Nanobody mutations at a helical surface of a Bacteroidota DUF721 domain-containing protein

The surface this nanobody covers is almost entirely helical, with hydrophobic side chains lying among glutamates and lysines. It belongs to the target, a DUF721 domain-containing protein from Bacteroidota. All interfaces here are generated by a model, and all effects on binding are predicted from them rather than measured.

Target sequence: MGKGNEYTLKEAIEAMLHAYKLDGKLSEVKLIGTWEKVMGPAIQKYTRKIFIRNRVLYVELASAVLREELSYGKSKIVQSLNEECGGQIIDDIVLT

Starting nanobody: EVQLVESGGGLVQAGGSLRLSCVASGITVESSFIAWYRQPPGNERDWVATIIGRAIMYADSVKGRFTVSRDNAKNTLYLQMNSLEPEDTATYYCWDIYNRIWGQGTLVTVSS

Predicted structure:
Amino acid sequence: MGKGNEYTLKEAIEAMLHAYKLDGKLSEVKLIGTWEKVMGPAIQKYTRKIFIRNRVLYVELASAVLREELSYGKSKIVQSLNEECGGQIIDDIVLT
Amino acid sequence: EVQLVESGGGLVQAGGSLRLSCVASGITVESSFIAWYRQPPGNERDWVATIIGRAIMYADSVKGRFTVSRDNAKNTLYLQMNSLEPEDTATYYCWDIYNRIWGQGTLVTVSS
């Protein structure tokens, strides 16, 4: 292949690999932002730490009552967050 | 399928009170996560209050003046607004967190 074609193919392959890894990272960032958007300022106010690890969303909450009430709707929360993100980003949520 | 219908808005003098209703269908308010928002004329929607089971949370600007309650038999959420100020003038919406559904809104105008 010519120099331009070789660079274009290599660039396309690298862009696909980078986009795939970046897409996964961006999806996690989007889902964490969706927590704040969907659950609102009240929940955000009580959220001390939030992160994703191994397809599990971990949320540390500063209110035991809020943590207990949210635990009853964990599956609905997971479904709502994934749907808002347009994919299956997490499989579970752990409230601490 | 899921619908939220707000009502109870109107014109009220500063210092007055008003009770808003949010009637739900397609969901059960007892088991739902619902919030009240308001949109002042020409401004963005602002969070007012959230109810999640026994957890009830208020924005600082309304704490002590507004109270959320529910009537499970009527599948209705209430917002009791006391000591109203002109700054409370807005269209008030209820929001179903799980289904991401807004109601149509009800206008509250507080005159000085």

Numbering runs sequentially along each chain and follows no antibody scheme. Mutations are always in the binder, and each mutant is compared with the parent sequence, meaning the best design up to that point.

1. F33I, M57F and I97L change one residue in each CDR. Binder Phe33 starts against target Met39, Leu70 and Ile77, Met57 against target Ala42, Tyr46 and Leu66, and Ile97 against target Val38 and Met39. Following these mutations, the binder is predicted to bind more strongly, and this mutant becomes the parent sequence. Ile33 only grazes target Leu70, Phe57 rests on target Ala42 and Tyr46, and Leu97 keeps its predecessor's partners. Packing is lost overall, so the contacts don't explain the gain, and no single mutation can take the credit.

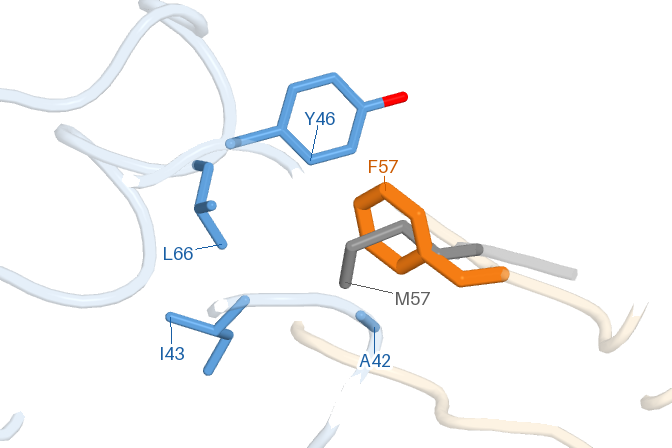
M57F beside target Ala42, Ile43, Tyr46 and Leu66, with the old side chain gray, the new one orange and the target's residues blue. In every panel, a dashed line is a polar contact in that particular model; the text follows the consensus of the predictions, so the two can differ.

2. I52L, G53R and F57Y all fall in CDR2, where Ile52 contacts target Ile43 and Leu66, Gly53 brushes target Glu69, and Phe57 covers target Ala42 and Tyr46. In terms of predicted binding, the mutant is on par with the parent sequence, which stays. Leu52 moves to target Glu69, Arg53 makes only glancing contact, and Tyr57 sits much as phenylalanine does. The changes may each be neutral or may cancel out.

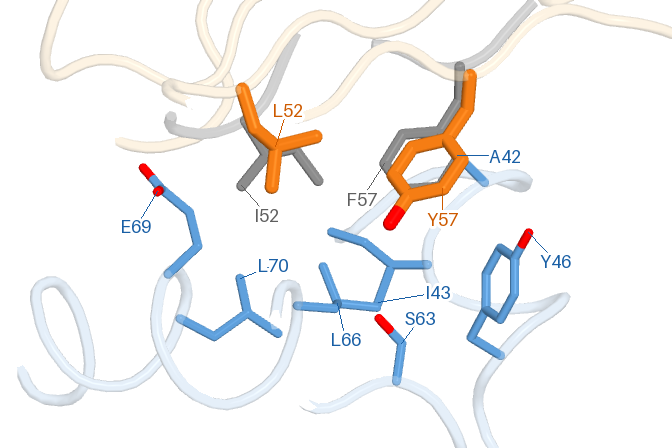
F57Y and I52L among target Ala42, Ile43, Tyr46, Leu66, Glu69 and Leu70.

3. L97V shortens a CDR3 side chain lying on target Val38 and Met39. Computed affinity increases relative to the parent sequence, and the mutation is carried forward. Val97 keeps both contacts, and its backbone now hydrogen-bonds to target Ser80. Binder Trp95 and Arg100 also gain hydrogen bonds, to the backbones of target Val38 and Ser80 respectively. The smaller side chain probably lets the whole loop settle better against the helices.

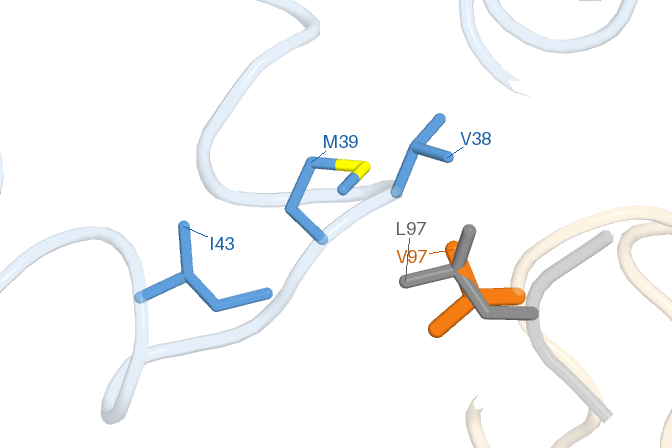
L97V next to target Val38, Met39 and Ile43.

4. A55L enlarges a CDR2 residue that only just reaches target Val65. Following this mutation, the binder is expected to bind more strongly, so Leu55 joins the parent sequence. It lies against target Val65, Leu66 and Glu69. The likely benefit is burial of a nonpolar patch that alanine's methyl group is too short to cover.

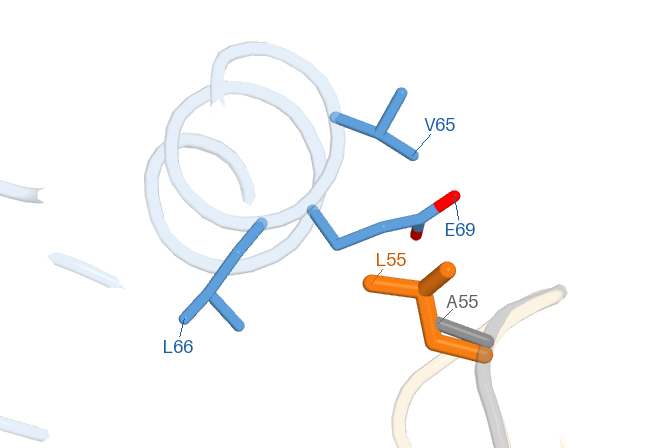
A55L with target Val65, Leu66 and Glu69.

5. I52V, R54F and R100W come together. Ile52 touches target Ile43, while Arg54 forms salt bridges with target Glu68 and Glu69, and Arg100 with target Glu83 and Glu84. In modelled binding, the mutant is far inferior to the parent sequence. Val52 shifts to target Leu66 and Glu69, Phe54 finds no lasting partner, and Trp100 leans on target Lys37, Val38 and Glu84. Losing charge pairing at both acidic patches is a plausible cause, though the effects can't be separated here.

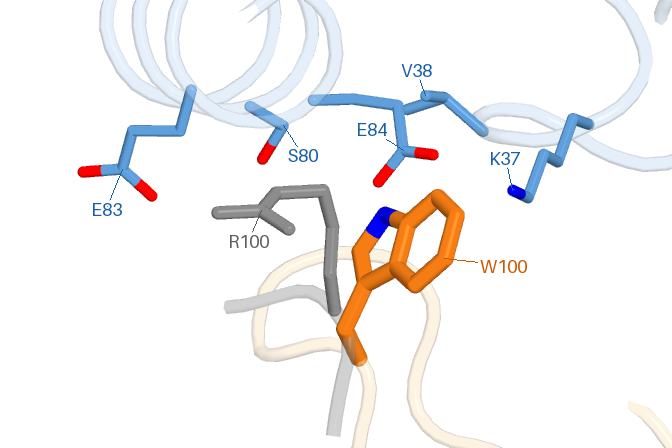
R100W near target Lys37, Val38, Ser80, Glu83 and Glu84.

6. W95H replaces the CDR3 tryptophan that hydrogen-bonds to the backbone of target Val38. Predicted affinity decreases against the parent sequence. His95 has no consistent contact with the target, and the nanobody docks differently. Histidine can also donate a hydrogen bond, but its smaller ring may not reach the same carbonyl.

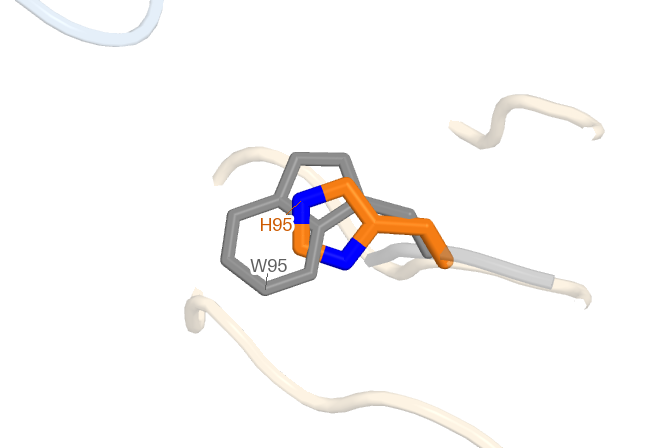
W95H, with the old binder superimposed on the new pose and no target residue near enough to draw.

7. I52L, L55A and F57M alter CDR2 residues that between them cover target Ala42, Ile43, Tyr46, Val65, Leu66 and Glu69. Following these mutations, the binder is predicted to bind much more weakly. Leu52 turns to target Glu69 and Leu70, Ala55 hardly reaches target Val65, and Met57 lacks phenylalanine's contact with target Leu66. Undoing A55L probably accounts for part of the loss, since that mutation helps on its own.

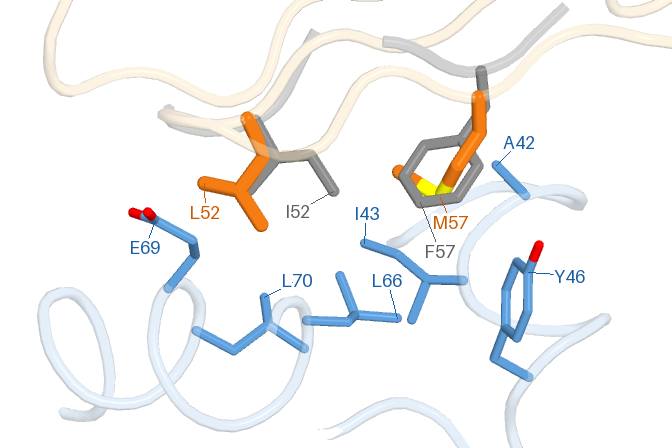
F57M and I52L with target Ala42, Ile43, Tyr46, Leu66, Glu69 and Leu70.

8. L55M, W95Q and R100G span two loops. Leu55 sits on target Val65, Leu66 and Glu69, Trp95 bonds to target Val38, and Arg100 engages target Val38, Ser80, Glu83 and Glu84. For computed binding, the combination is far inferior to the parent sequence. Met55 still covers target Val65 and Leu66, but neither Gln95 nor Gly100 holds on to anything. That points to the CDR3 changes as the likelier source of damage.

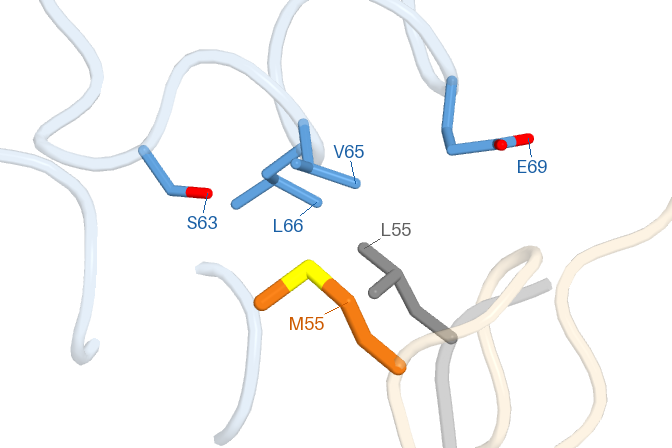
L55M beside target Ser63, Val65, Leu66 and Glu69.

9. I52V, R54K and Y98W each stay within a chemical class. Ile52 contacts target Ile43, Arg54 pairs with target Glu68 and Glu69, and Tyr98 in CDR3 lies on target Lys76 and Ile77. With the parent sequence as reference, predicted affinity drops sharply. Trp98 adds contacts with target Met39 and Gly73, but Lys54 forms no salt bridge and Val52 leaves target Ile43. Binder Trp95 and Val97 also lose their hydrogen bonds, and together these losses seem to outweigh the extra packing.

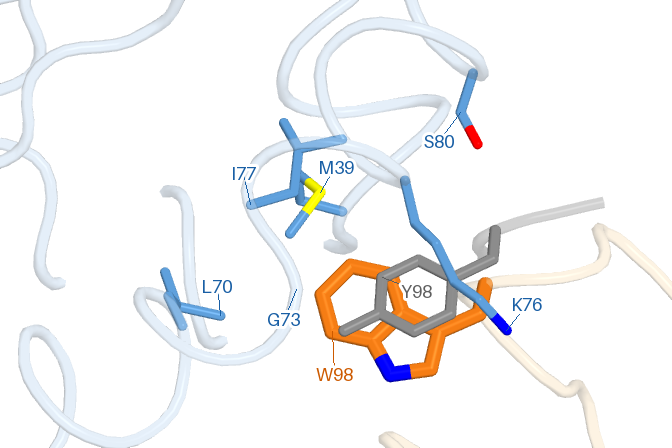
Y98W among target Met39, Leu70, Gly73, Lys76, Ile77 and Ser80.

10. R54T removes the CDR2 arginine that bridges to target Glu68 and Glu69. Following this mutation, the binder is expected to bind about as strongly as before, and the parent sequence keeps Arg54. Thr54 hydrogen-bonds to target Glu69 through both its side chain and its backbone. These bonds may be a fair exchange, since salt bridges often yield little once the cost of shedding water is paid.

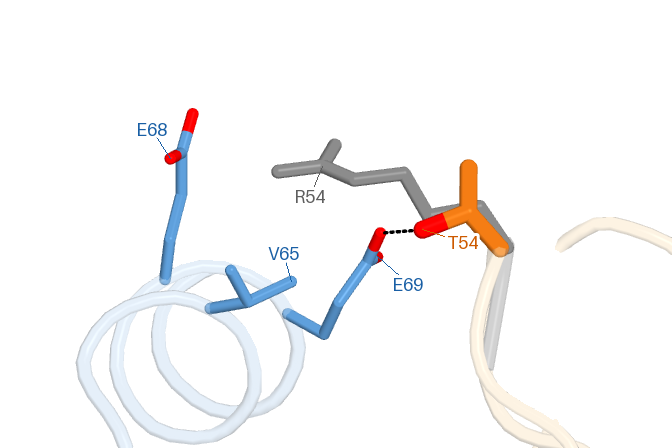
R54T facing target Val65, Glu68 and Glu69.

11. R100G strips away a CDR3 side chain that rests on target Val38, hydrogen-bonds to the backbone of target Ser80, and pairs with target Glu83 and Glu84. In predicted binding, this makes the binder far inferior to the parent sequence. Gly100 replaces none of those interactions, the nanobody shifts, and binder Leu55 and Phe57 lose some packing. Arg100 appears to be an anchor that helps position even CDR2.

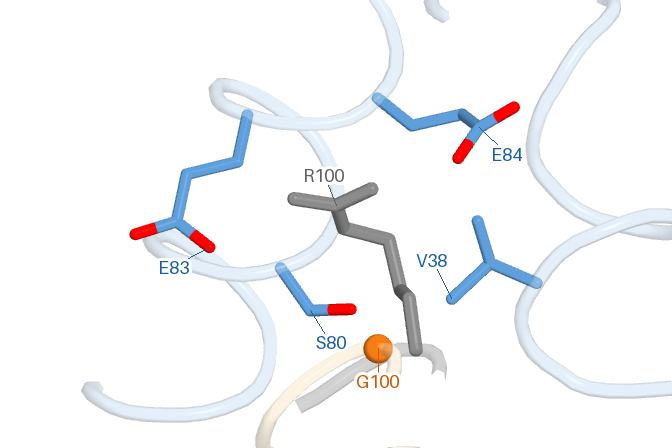
R100G with target Val38, Ser80, Glu83 and Glu84.

12. Y98W, now alone, replaces the tyrosine whose ring lies on target Lys76 and Ile77 and whose backbone bonds to target Ser80. Modelled affinity falls far below that of the parent sequence. Trp98 keeps the packing and adds target Gly73, but its backbone hydrogen bond disappears, as do the hydrogen bonds of binder Trp95 and Val97. The bulkier ring probably keeps CDR3 from seating properly, which would also fit mutant 9.

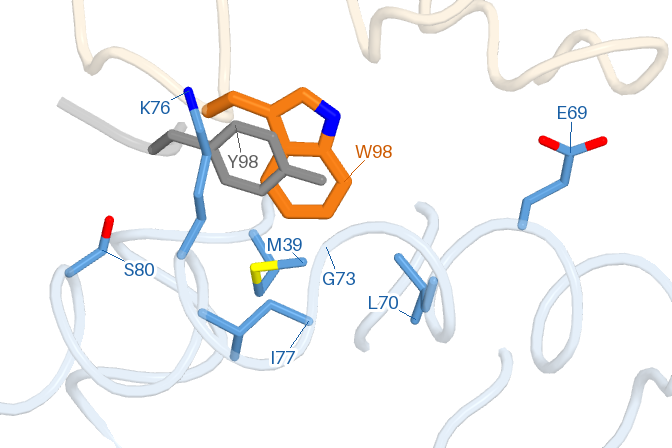
Y98W near target Met39, Gly73, Lys76, Ile77 and Ser80.

13. R100K puts another positive residue in place of the arginine that contacts target Val38, Ser80, Glu83 and Glu84. Following the swap, the binder is predicted to bind more weakly. Lys100 keeps a salt bridge to target Glu83 and touches target Glu84, but gives up the other two partners. Charge seems to do only part of the job, with arginine's broad guanidinium group supplying bonds that a single amine cannot.

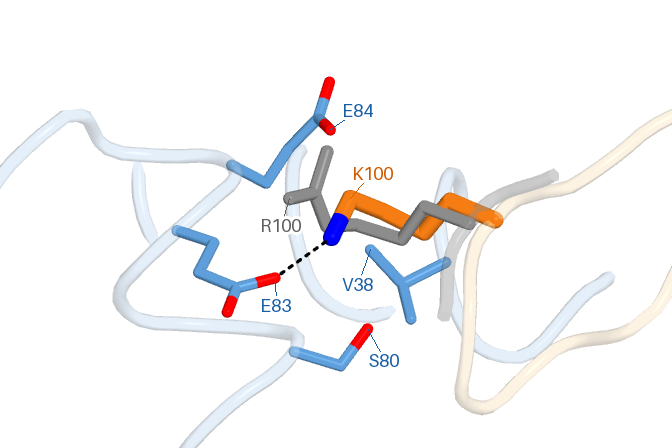
R100K beside target Val38, Ser80, Glu83 and Glu84.

14. I33V, R54T and F57I involve CDR1 and CDR2. Ile33 skims target Met39 and Leu70, Arg54 pairs with target Glu68 and Glu69, and Phe57 covers target Ala42, Tyr46 and Leu66. In terms of expected binding, the mutant is inferior to the parent sequence. Val33 remains marginal, Thr54 again bonds to target Glu69, and Ile57 misses target Leu66, while binder Leu55 also loses packing. As R54T alone is about neutral, suspicion falls on the two smaller hydrophobic residues.

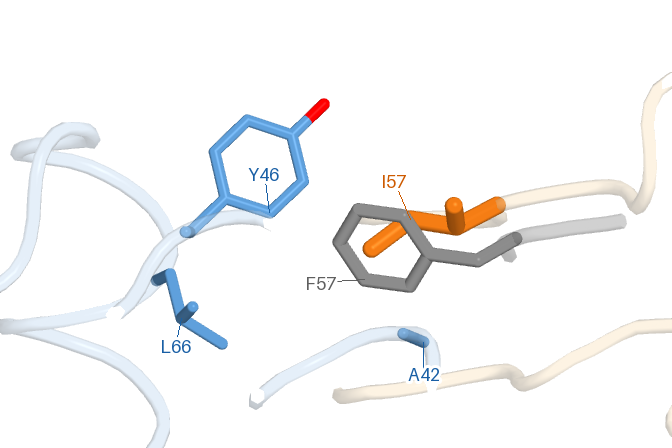
F57I against target Ala42, Tyr46 and Leu66.

15. V97F places an aromatic ring where valine touches target Val38 and Met39. Computed affinity decreases steeply from that of the parent sequence. Phe97 leaves target Met39 and reaches target Ile77, Ser80 and Leu81, while binder Trp95 and Arg100 both lose their hold on target Val38. Along with L97V, this suggests that bulk here comes at the expense of neighbouring interactions.

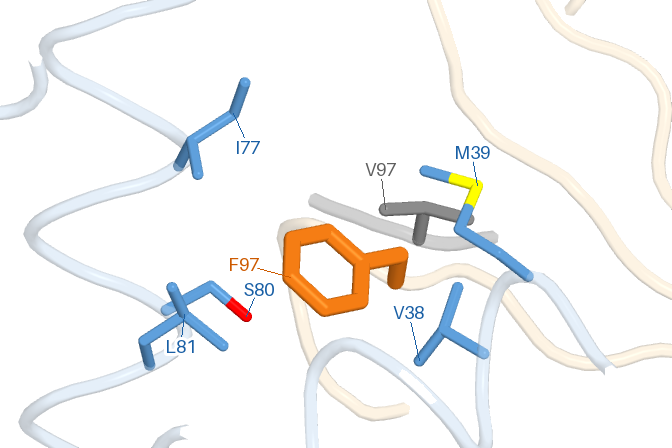
V97F among target Val38, Met39, Ile77, Ser80 and Leu81.

16. I52R, R54Q and R100H replace the isoleucine on target Ile43 and the arginines at both acidic patches. Following these mutations, modelled binding is much weaker. Arg52 forms a salt bridge with target Glu69, which Gln54 only brushes. His100 preserves the bond to the backbone of target Ser80 but makes no salt bridge. Histidine is mostly uncharged at neutral pH, and the new ion pair in CDR2 apparently cannot offset the combined losses.

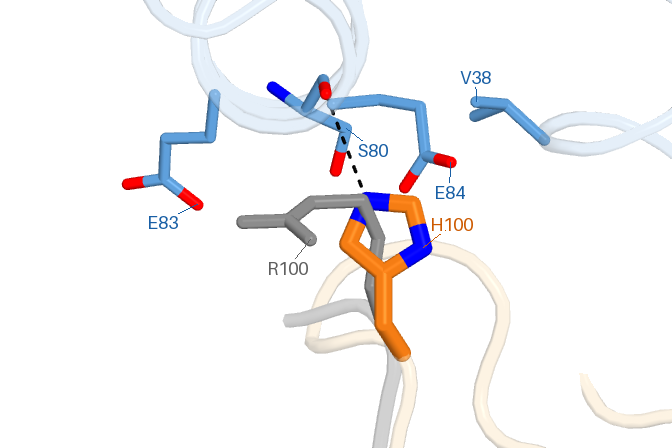
R100H next to target Val38, Ser80, Glu83 and Glu84.

17. I52E, Y98F and R100V change the residues facing, respectively, target Ile43, target Lys76 and Ile77, and the patch around target Glu83 and Glu84. In predicted binding, the mutant is far inferior to the parent sequence. Phe98 retains tyrosine's contacts, but Glu52 brings a negative charge close to target Glu69, and Val100 touches only target Ser80. Repulsion and lost salt bridges are more likely causes than the missing hydroxyl.

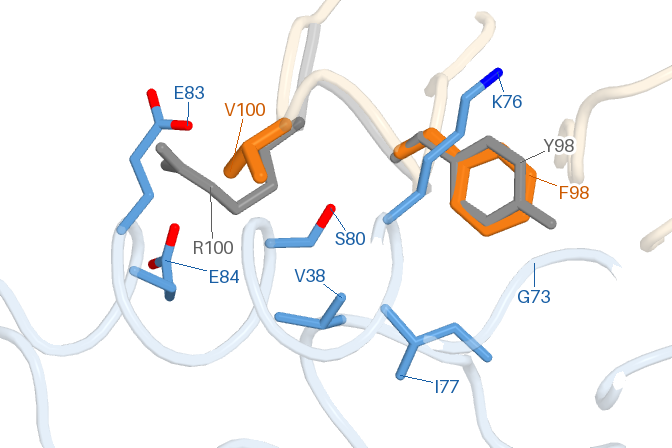
R100V and Y98F with target Val38, Lys76, Ile77, Ser80, Glu83 and Glu84.

The best design overall is mutant 4, which carries F33I, A55L, M57F and I97V relative to the start. It is predicted to bind far better than the starting nanobody, and its interface is modelled with confidence.

Final sequence: EVQLVESGGGLVQAGGSLRLSCVASGITVESSIIAWYRQPPGNERDWVATIIGRLIFYADSVKGRFTVSRDNAKNTLYLQMNSLEPEDTATYYCWDVYNRIWGQGTLVTVSS

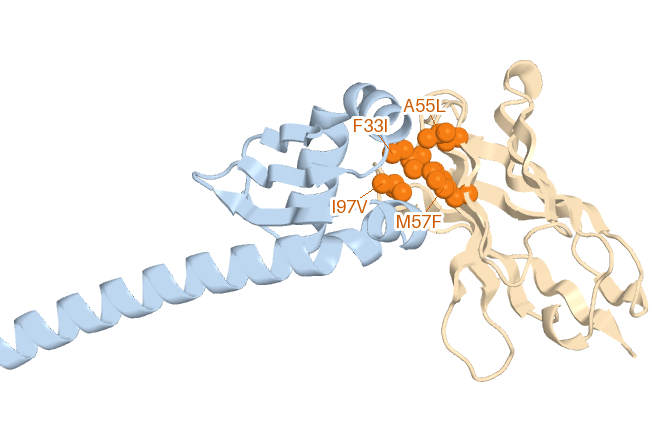
The whole final complex, with the target pale blue, the binder pale orange and the side chains that differ from the start as orange spheres.

Against this target, the predictions favor a closely seated CDR3. That means binder Trp95 to bond with the backbone of target Val38, a compact valine at 97 on target Val38 and Met39, and tyrosine rather than tryptophan at 98 on target Lys76 and Ile77. Phenylalanine at 98 keeps the contacts but is never tested alone. Binder position 100 does best with arginine, which engages target Ser80, Glu83 and Glu84 together in a way lysine does not.

In CDR2, they favor hydrophobic cover, most clearly leucine at 55 over target Val65 and Leu66. Binder Phe57 on target Ala42, Tyr46 and Leu66, and binder Ile52 on target Ile43, are supported only by combined mutants. Framework Trp47 adds packing on target Pro41 and Ala42 but is never varied. Binder position 54 accepts either arginine or threonine as a polar partner for target Glu69.

The predictions argue against extra bulk at binder positions 97 and 98, and against shortening Leu55, Trp95 or Arg100. Less directly, they disfavor an acidic residue near target Glu69. A larger side chain can touch more of the target and still lower predicted affinity, so check whether its neighbours keep their hydrogen bonds.